Mutating an antibody Fv against Nocardia EspC

The target is the excreted virulence factor EspC from Nocardia, possibly one domain of it: MADNLEVDPEKLRDSARLTEEAANRMKAVVGTLRATLASLESDSANQPWGNDKQGKKFADGDKGYKKARTNLLDGGDGATKALFDFADGQRDAATLLRNQEWSNTDTFGRRNA

The starting Fv, with VH and VL each numbered sequentially: VH: EVQLQQSGAELVKPGASVKLSCTASGFTYTDYYMHWVKQRPEQGLEWIGRINSLNGRTRYDPKFQGKATITADTSSNSAYLQVSSLTSEDTAVYYCARQGIFDLQNFYWGQGTSVTVSS VL: DIQMTQTTSSLSASLGDRVTISCRASQDISNYLNWYQQKPDGTVKLLIYYTSRLASGVPSRFSGSGSGTDYSLTISNLEQEDVATYFCQQDYRTTWTFGGGTKLEIK

The two are predicted to dock like this:
Amino acid sequence: MADNLEVDPEKLRDSARLTEEAANRMKAVVGTLRATLASLESDSANQPWGNDKQGKKFADGDKGYKKARTNLLDGGDGATKALFDFADGQRDAATLLRNQEWSNTDTFGRRNA
Amino acid sequence: EVQLQQSGAELVKPGASVKLSCTASGFTYTDYYMHWVKQRPEQGLEWIGRINSLNGRTRYDPKFQGKATITADTSSNSAYLQVSSLTSEDTAVYYCARQGIFDLQNFYWGQGTSVTVSS
Amino acid sequence: DIQMTQTTSSLSASLGDRVTISCRASQDISNYLNWYQQKPDGTVKLLIYYTSRLASGVPSRFSGSGSGTDYSLTISNLEQEDVATYFCQQDYRTTWTFGGGTKLEIK
Repeated sequence: MADNLEVDPEKLRDSARLTEEAANRMKAVVGTLRATLASLESDSANQPWGNDKQGKKFADGDKGYKKARTNLLDGGDGATKALFDFADGQRDAATLLRNQEWSNTDTFGRRNA
Repeated sequence: EVQLQQSGAELVKPGASVKLSCTASGFTYTDYYMHWVKQRPEQGLEWIGRINSLNGRTRYDPKFQGKATITADTSSNSAYLQVSSLTSEDTAVYYCARQGIFDLQNFYWGQGTSVTVSS
Repeated sequence: DIQMTQTTSSLSASLGDRVTISCRASQDISNYLNWYQQKPDGTVKLLIYYTSRLASGVPSRFSGSGSGTDYSLTISNLEQEDVATYFCQQDYRTTWTFGGGTKLEIK
């Protein structure tokens, strides 16, 4: 008890599936946002920010909308990959715990493992 | 100005191990993956694996599991690739590549390190 | 796991041409597809990320497109400096897989 946490490797694998589901939902949300913004912004004659100098400054500046949009979408894709990485880590931990359980029940691997 | 500087060319004997380094400079962020890639002319680019800078966790292509070891040293801003039990099939150019975890366009390659395995 | 196929291993074109390099994934990779340029001296750099996003400093004559399993890189108005090998690469989850590469030459 004190040397092993009461962690069920199969429940940890179940948690990994839930993490992947969250990653897939985030991917879908980011994808929908990307598609919606592309649709709204595609008409160069009718851009949402207008075609005057103030509209171009809003969109094209160093702190402008286009750079912020790109950073947000890239950040969303990065977070999605981080969730998949976390799920892989959960599976790796579950595999390690299962292997440690087999080693601990081995006649030569008790206490000494 | 960002740079990934890799260690110099290696000439090694079969059965030995080699440890290659990749040192970063000029980067303003610490959340990255460091990837290692092998290139032989007839086989193109092969991903070996990567290390996560935040938690030190590695992931390998199955072909390199047990063959390659990726480590990092945050104090020297370096990552390392060790390839063991060298054979002629390990003769290649090895690249490091740094990828921002939350900034996909923040992506840079080292210049490559040539490793020649010769008896 | 995810296999990336570039069916054209070598391509020859003239200056000013428009060329298209194809890449196919063995499964849907949700636009997590990058393109790299490797110059003859071995220098590798990112051209396109997330299917169609130009990396910093890459000329606008490069463009990428695709979805699902089918992707392409287009080079418009081919220049001598574009002589290189072009690789696609999937970045779908935590692993990478590269295509076999397409070597571009100027005739």

All structures and binding effects here are inferred by computation, not observed.

Round 1 tries VL R93M. The arginine forms salt bridges with target Glu20 and Asp88, rests against Phe84 and lies near Arg91. Should this mutation be made, recognition of the target is predicted to deteriorate sharply, so the starting design remains the current lead. No reliable pose emerges. Methionine keeps a long, flexible side chain, which suggests that the missing charge is the problem.

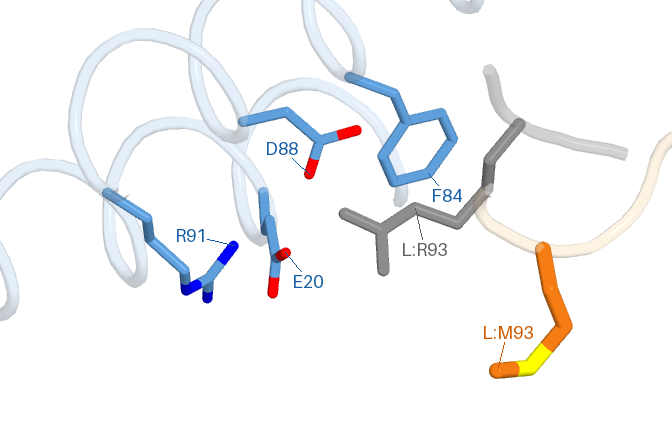
VL R93M overlaid on the earlier pose, with the old side chain gray, the new one orange, and target Glu20, Phe84, Asp88 and Arg91 blue. The close-ups each come from a single predicted structure, whose polar contacts are dashed; a bond that most other predictions lack is treated as absent in the text.

Round 2 tries VL Y49K+R53L+D91Q. VL Tyr49 hydrogen-bonds to target Asp74, VL Arg53 pairs with the same aspartate, and VL Asp91 pairs with target Lys81. The mutations are predicted to render the Fv far less potent at binding and are dropped. The variant cannot be placed confidently. Removing two salt bridges at once is a plausible cause.

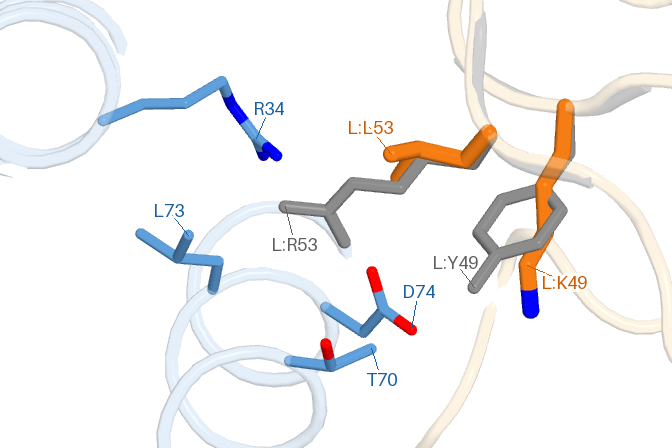
VL R53L and Y49K on the earlier pose, with target Arg34, Thr70, Leu73 and Asp74.

Round 3 tries VH Y33G + VL S30F. The tyrosine only grazes target Ala82 and Asp85, and the serine brushes target Lys27. Predicted outcome: loss of affinity, and neither is kept. The pose is uncertain, and such faint contacts do not explain the loss.

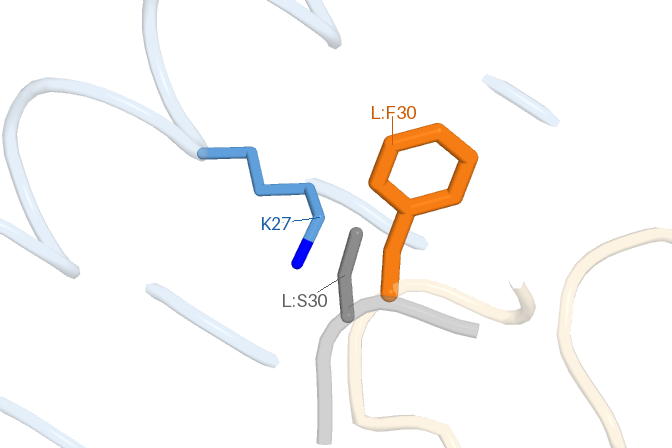
VL S30F beside target Lys27.

Round 4 tries VH R57N+Q105E + VL Y92V. The arginine pairs with target Asp85, the glutamine skims target Asn71 and Asp74, and the tyrosine hydrogen-bonds to target Lys27. Modelled binding versus the current lead: weaker, so the set is discarded. There is no dependable pose, but removing a positive charge and adding a negative one probably suits this acidic surface poorly.

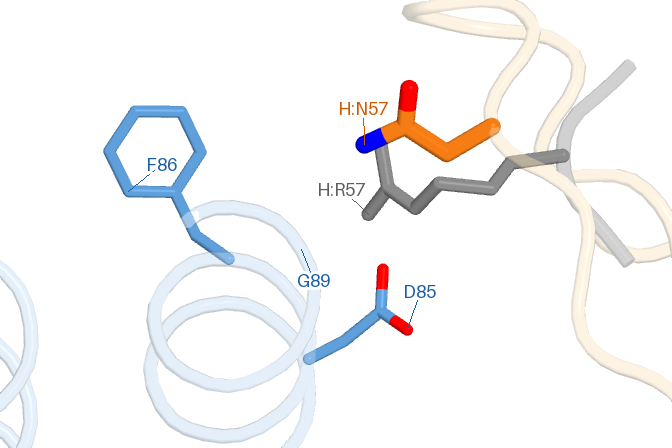
VH R57N with target Asp85, Phe86 and Gly89.

Round 5 tries VH R59K+G100A + VL Y32D. The arginine pairs with target Asp88, and the glycine has no stable contact. The tyrosine lies against target Lys27, Asp77 and Lys81, hydrogen-bonding to Asp77. The computed effect on binding is positive, and this becomes the current lead. VH Lys59 reaches both target Asp85 and Asp88, VH Ala100 stays out of contact, and VL Asp32 pairs with target Lys81, while VL Tyr92 loses its hydrogen bond. The added salt bridges may explain the gain, though no mutation is isolated.

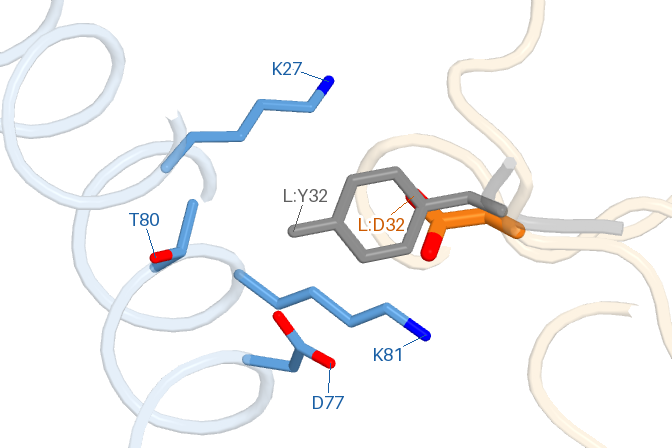
VL Y32D with target Lys27, Asp77, Thr80 and Lys81.

Round 6 tries VH Q105E + VL R93V. The glutamine lightly touches target Thr70, Asn71 and Asp74, and the arginine still bridges target Glu20 and Asp88. Should both be made, recognition is expected to deteriorate greatly, so the lead stands. No pose is trustworthy. The loss of VL Arg93 could be enough, as round 1 suggests, and a glutamate near target Asp74 may add repulsion.

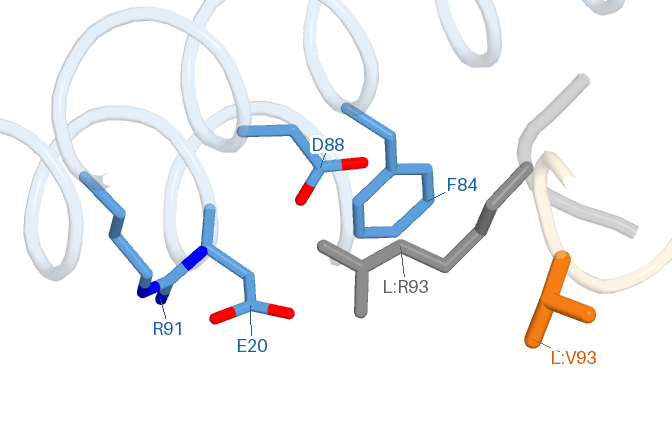
VL R93V on the earlier pose, with target Glu20, Phe84, Asp88 and Arg91.

Round 7 tries VL D91Y, at the aspartate paired with target Lys81. It renders the Fv a less potent binder in the prediction and is set aside. The tyrosine lies against that lysine, with a backbone hydrogen bond to it, but these contacts apparently cannot replace the charge pair.

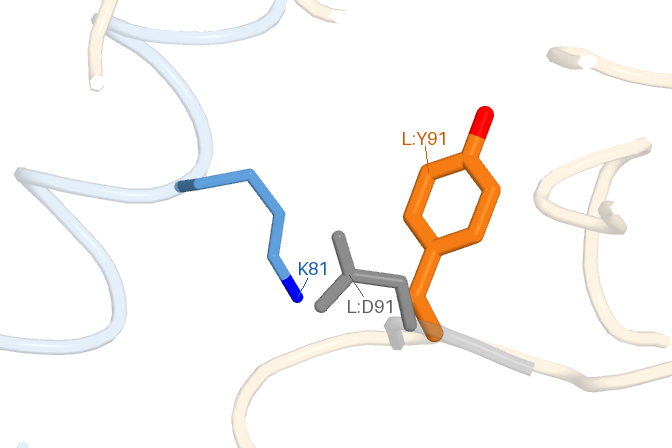
VL D91Y beside target Lys81.

Round 8 tries VL Y50D, where the ring rests on target Arg34 and Asp77. Predicted outcome: essentially no change in affinity, so the tyrosine stays. The aspartate pairs with target Arg34 but sits close to target Asp77, and attraction and repulsion may cancel. Added contacts from VH Arg57 and VL Arg53 bring no evident net benefit.

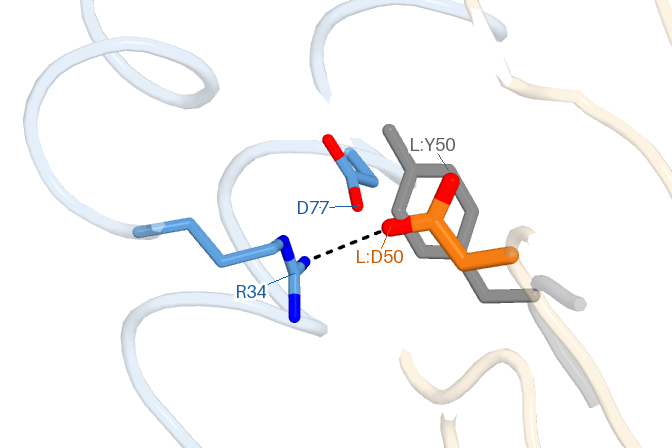
VL Y50D with target Arg34 and Asp77.

Round 9 tries VL S30D+W96Y. The serine hydrogen-bonds to target Lys27, and the tryptophan has no lasting contact. Against the current lead, modelled binding is stronger, and both are carried forward. VL Asp30 makes a salt bridge and a backbone hydrogen bond with target Lys27, while VL Tyr96 just reaches target Lys81. Elsewhere, VH Arg57 gains target Asp92, and VH Leu104 shifts from target Asp74 to Gly78 and Lys81. VH Asn52 releases target Asp85, and VL Asp32 trades target Lys81 for Lys27. Charge pairing at Lys27 is a likely contributor, though the wider rearrangement may also matter.

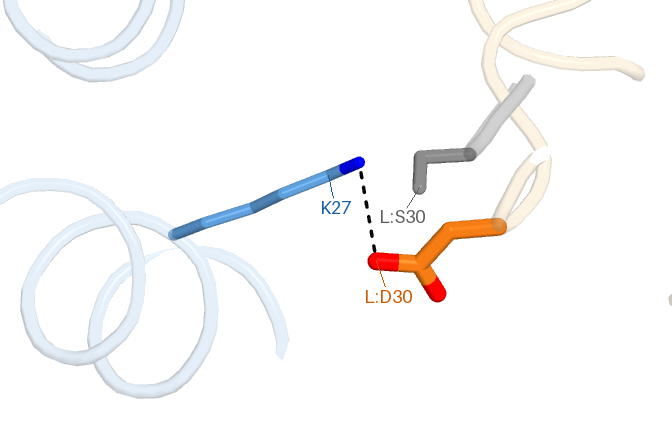
VL S30D beside target Lys27.

Round 10 tries VH Y33H + VL Y49W. These tyrosines touch and hydrogen-bond to target Asp85 and Asp74, respectively. The predicted effect on binding is about neutral, and the lead is unchanged. The histidine only skims Asp85, while the tryptophan still covers Asp74 without a hydrogen bond. Neither hydroxyl appears essential.

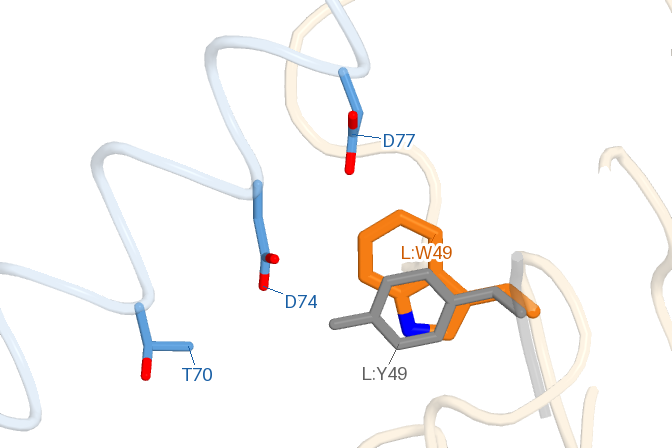
VL Y49W with target Thr70, Asp74 and Asp77.

Round 11 tries VH R57K + VL D30Q, at residues paired with target Asp92 and Lys27, respectively. With both made, predicted recognition deteriorates, and they are dropped. VH Lys57 keeps its salt bridge, whereas VL Gln30 keeps the backbone hydrogen bond but has no charge to offer. That lost pairing may be responsible, although VH Leu104 and Gln105 also lose contacts.

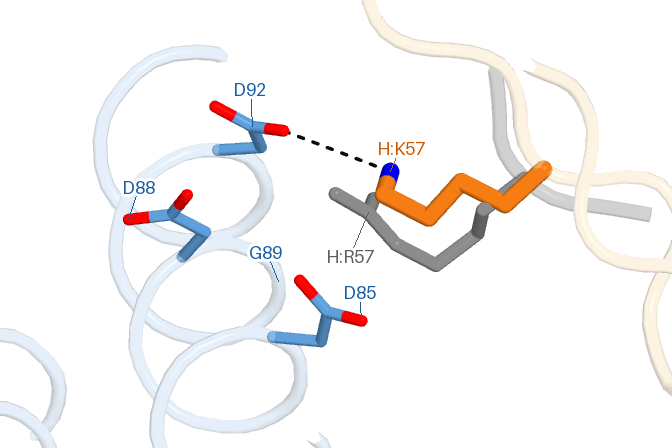
VH R57K with target Asp85, Asp88, Gly89 and Asp92.

Round 12 tries VL D32G+Y49R+R53I. The aspartate pairs with target Lys27, the tyrosine hydrogen-bonds to target Asp74, and the arginine leans on target Arg34. The set is expected to leave the Fv much less potent at binding and is not kept. With no credible pose, the lost salt bridge is only one possible cause.

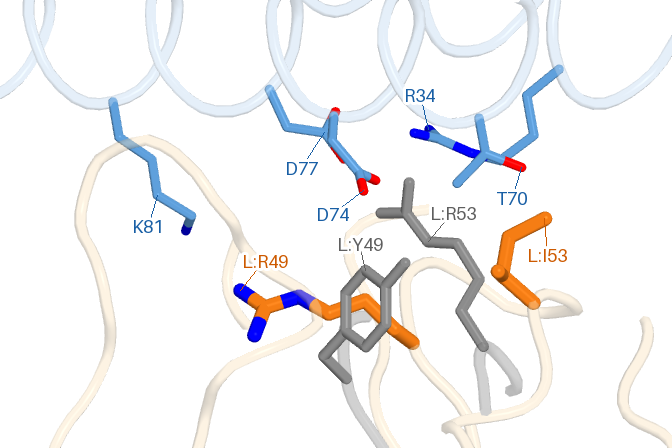
VL Y49R and R53I with target Arg34, Thr70, Asp74, Asp77 and Lys81.

Round 13 tries VH Y29L+K59R+D103Q. The tyrosine has no consistent contact, the lysine pairs with target Asp88, and the aspartate sits near the like charge of target Asp74. Predicted outcome: a large loss of affinity, so the lead holds. VH Leu29 remains unengaged, VH Arg59 keeps the salt bridge, and VH Gln103 grazes Asp74, none of which explains the drop. The cause may be indirect, since VH Leu104, VH Gln105 and VL Asp30 lose contacts and VL Arg53 approaches target Arg69.

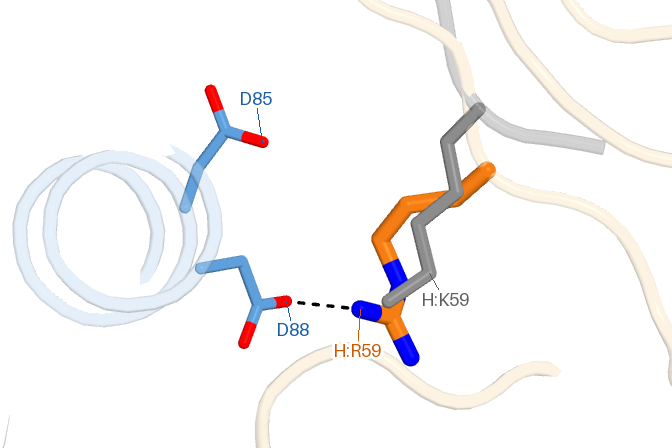
VH K59R with target Asp85 and Asp88.

Round 14 tries VL Y49I, at the framework tyrosine that touches and hydrogen-bonds to target Asp74. Computed binding versus the current lead: stronger, and the mutation is adopted. The isoleucine makes no persistent contact, and VH Gln105 also loses its hydrogen bond to Asp74, so these changes do not explain the gain. Perhaps the smaller side chain leaves room for VL Arg53, which pairs with target Asp74 and Asp77 in this design.

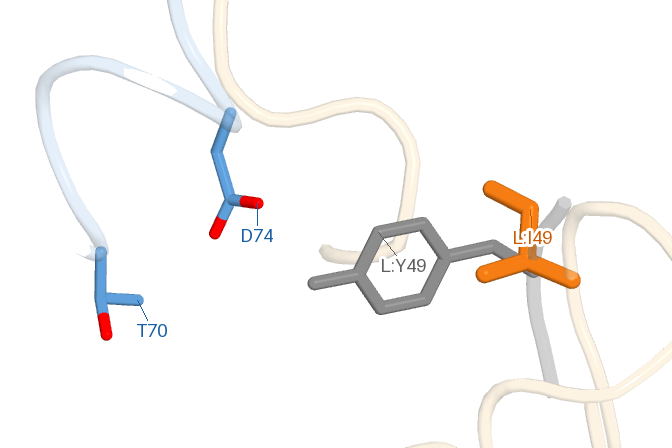
VL Y49I with target Thr70 and Asp74.

Round 15 tries VH R57K + VL R53Y. VH Arg57 spans target Asp85 and Asp92, while VL Arg53 spans target Asp74 and Asp77 alongside Arg34. The modelled effect on binding is strongly negative, and both arginines stay. The lysine merely brushes target Gly89, and the tyrosine only rests on target Arg34. Losing salt bridges at both acidic patches is the likely reason.

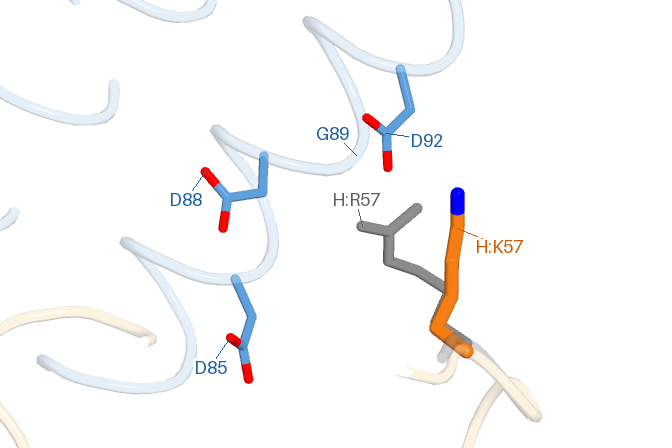
VH R57K near target Asp85, Asp88, Gly89 and Asp92.

Round 16 tries VL Y92A, where the tyrosine makes only glancing contact with target Lys81. Should it be made, recognition is predicted to fall steeply, so it is rejected. The pose is unresolved, and the old contact is too slight to account for this. The ring may support the loop that carries VL Asp91 and Arg93.

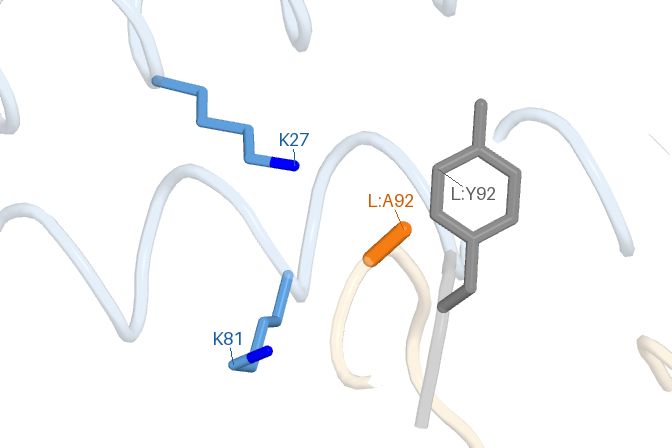
VL Y92A with target Lys27 and Lys81.

Round 17 tries VL D32S, at an aspartate paired with target Lys27. It renders the Fv far less potent in computed binding and is discarded. The serine hardly reaches the lysine, and VL Asp30 loses its backbone hydrogen bond there despite added packing. This single mutation suggests that the carboxylate helps anchor the loop.

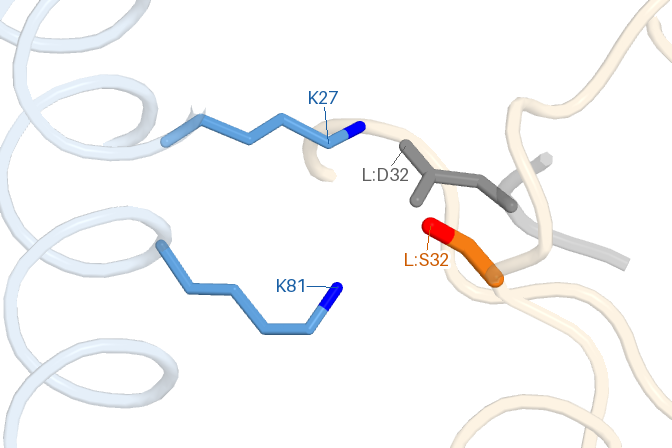
VL D32S with target Lys27 and Lys81.

Round 18 tries VH R50K + VL R53S+Y92H. VH Arg50 pairs with target Asp85, VL Arg53 pairs with target Asp74 and Asp77, and VL Tyr92 skims target Lys81. Predicted outcome: loss of affinity, and the lead is retained. The lysine preserves its salt bridge, but the serine only grazes target Arg34 and the histidine has no stable contact. The VL mutations seem the likelier cause, and new contacts from VH Gln105 and VL Tyr50 apparently do not compensate.

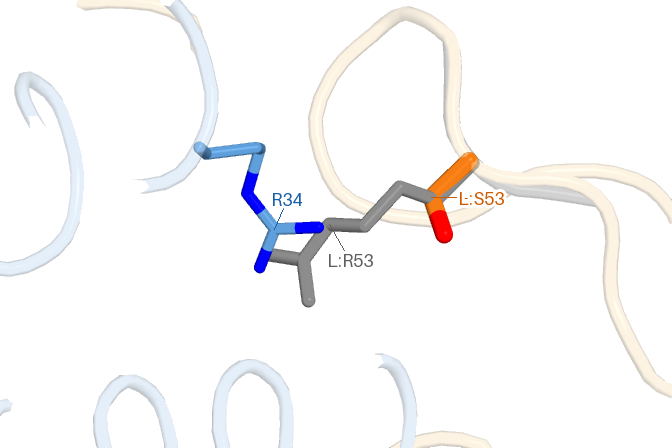
VL R53S beside target Arg34, with the earlier binder laid onto the new pose.

The best design overall comes from round 14 and carries VH R59K+G100A + VL S30D+Y32D+Y49I+W96Y. It is predicted to bind far better than the start, with moderate confidence in the modelled interface.

Its sequence: VH: EVQLQQSGAELVKPGASVKLSCTASGFTYTDYYMHWVKQRPEQGLEWIGRINSLNGRTKYDPKFQGKATITADTSSNSAYLQVSSLTSEDTAVYYCARQAIFDLQNFYWGQGTSVTVSS VL: DIQMTQTTSSLSASLGDRVTISCRASQDIDNDLNWYQQKPDGTVKLLIIYTSRLASGVPSRFSGSGSGTDYSLTISNLEQEDVATYFCQQDYRTTYTFGGGTKLEIK

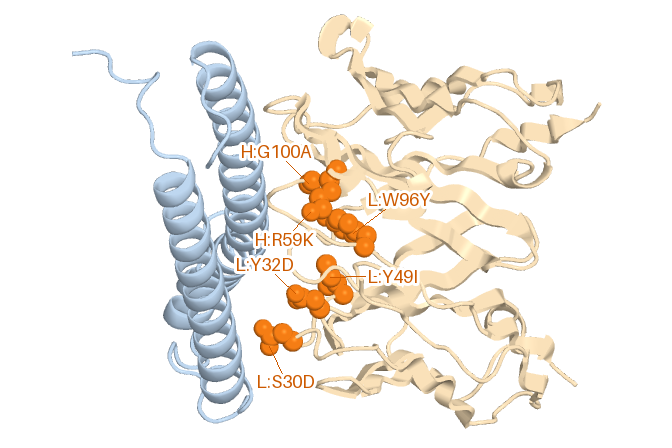
The final complex, with the target pale blue, the binder pale orange and side chains that differ from the start as orange spheres.

On this helical face of EspC, the predictions favor matched charges. Positive side chains at VH 50, 57 and 59 meet target Asp85, Asp88 and Asp92. VL Arg53 meets target Asp74 and Asp77, and VL Arg93 meets target Glu20 while resting on Phe84. Aspartates at VL 30 and 32 suit target Lys27, and one at VL 91 suits target Lys81. Single mutations support VL Asp32, Asp91 and Arg93, while the other charges rest on contacts and combined mutations.

Between the charges, hydrophobic VH Phe102 and Leu104 cover target Asp77, Gly78 and Ala79, and VL Thr94 hydrogen-bonds to target Asp88, though none of the three is varied here. The predictions also favor isoleucine at VL 49 and tyrosine at VL 92, despite little direct contact. They argue against neutralizing paired charges or assuming that a lightly engaged aromatic residue can be trimmed, and they show no benefit from adding acids beside target Asp74 or Asp77 at VH 105 or VL 50.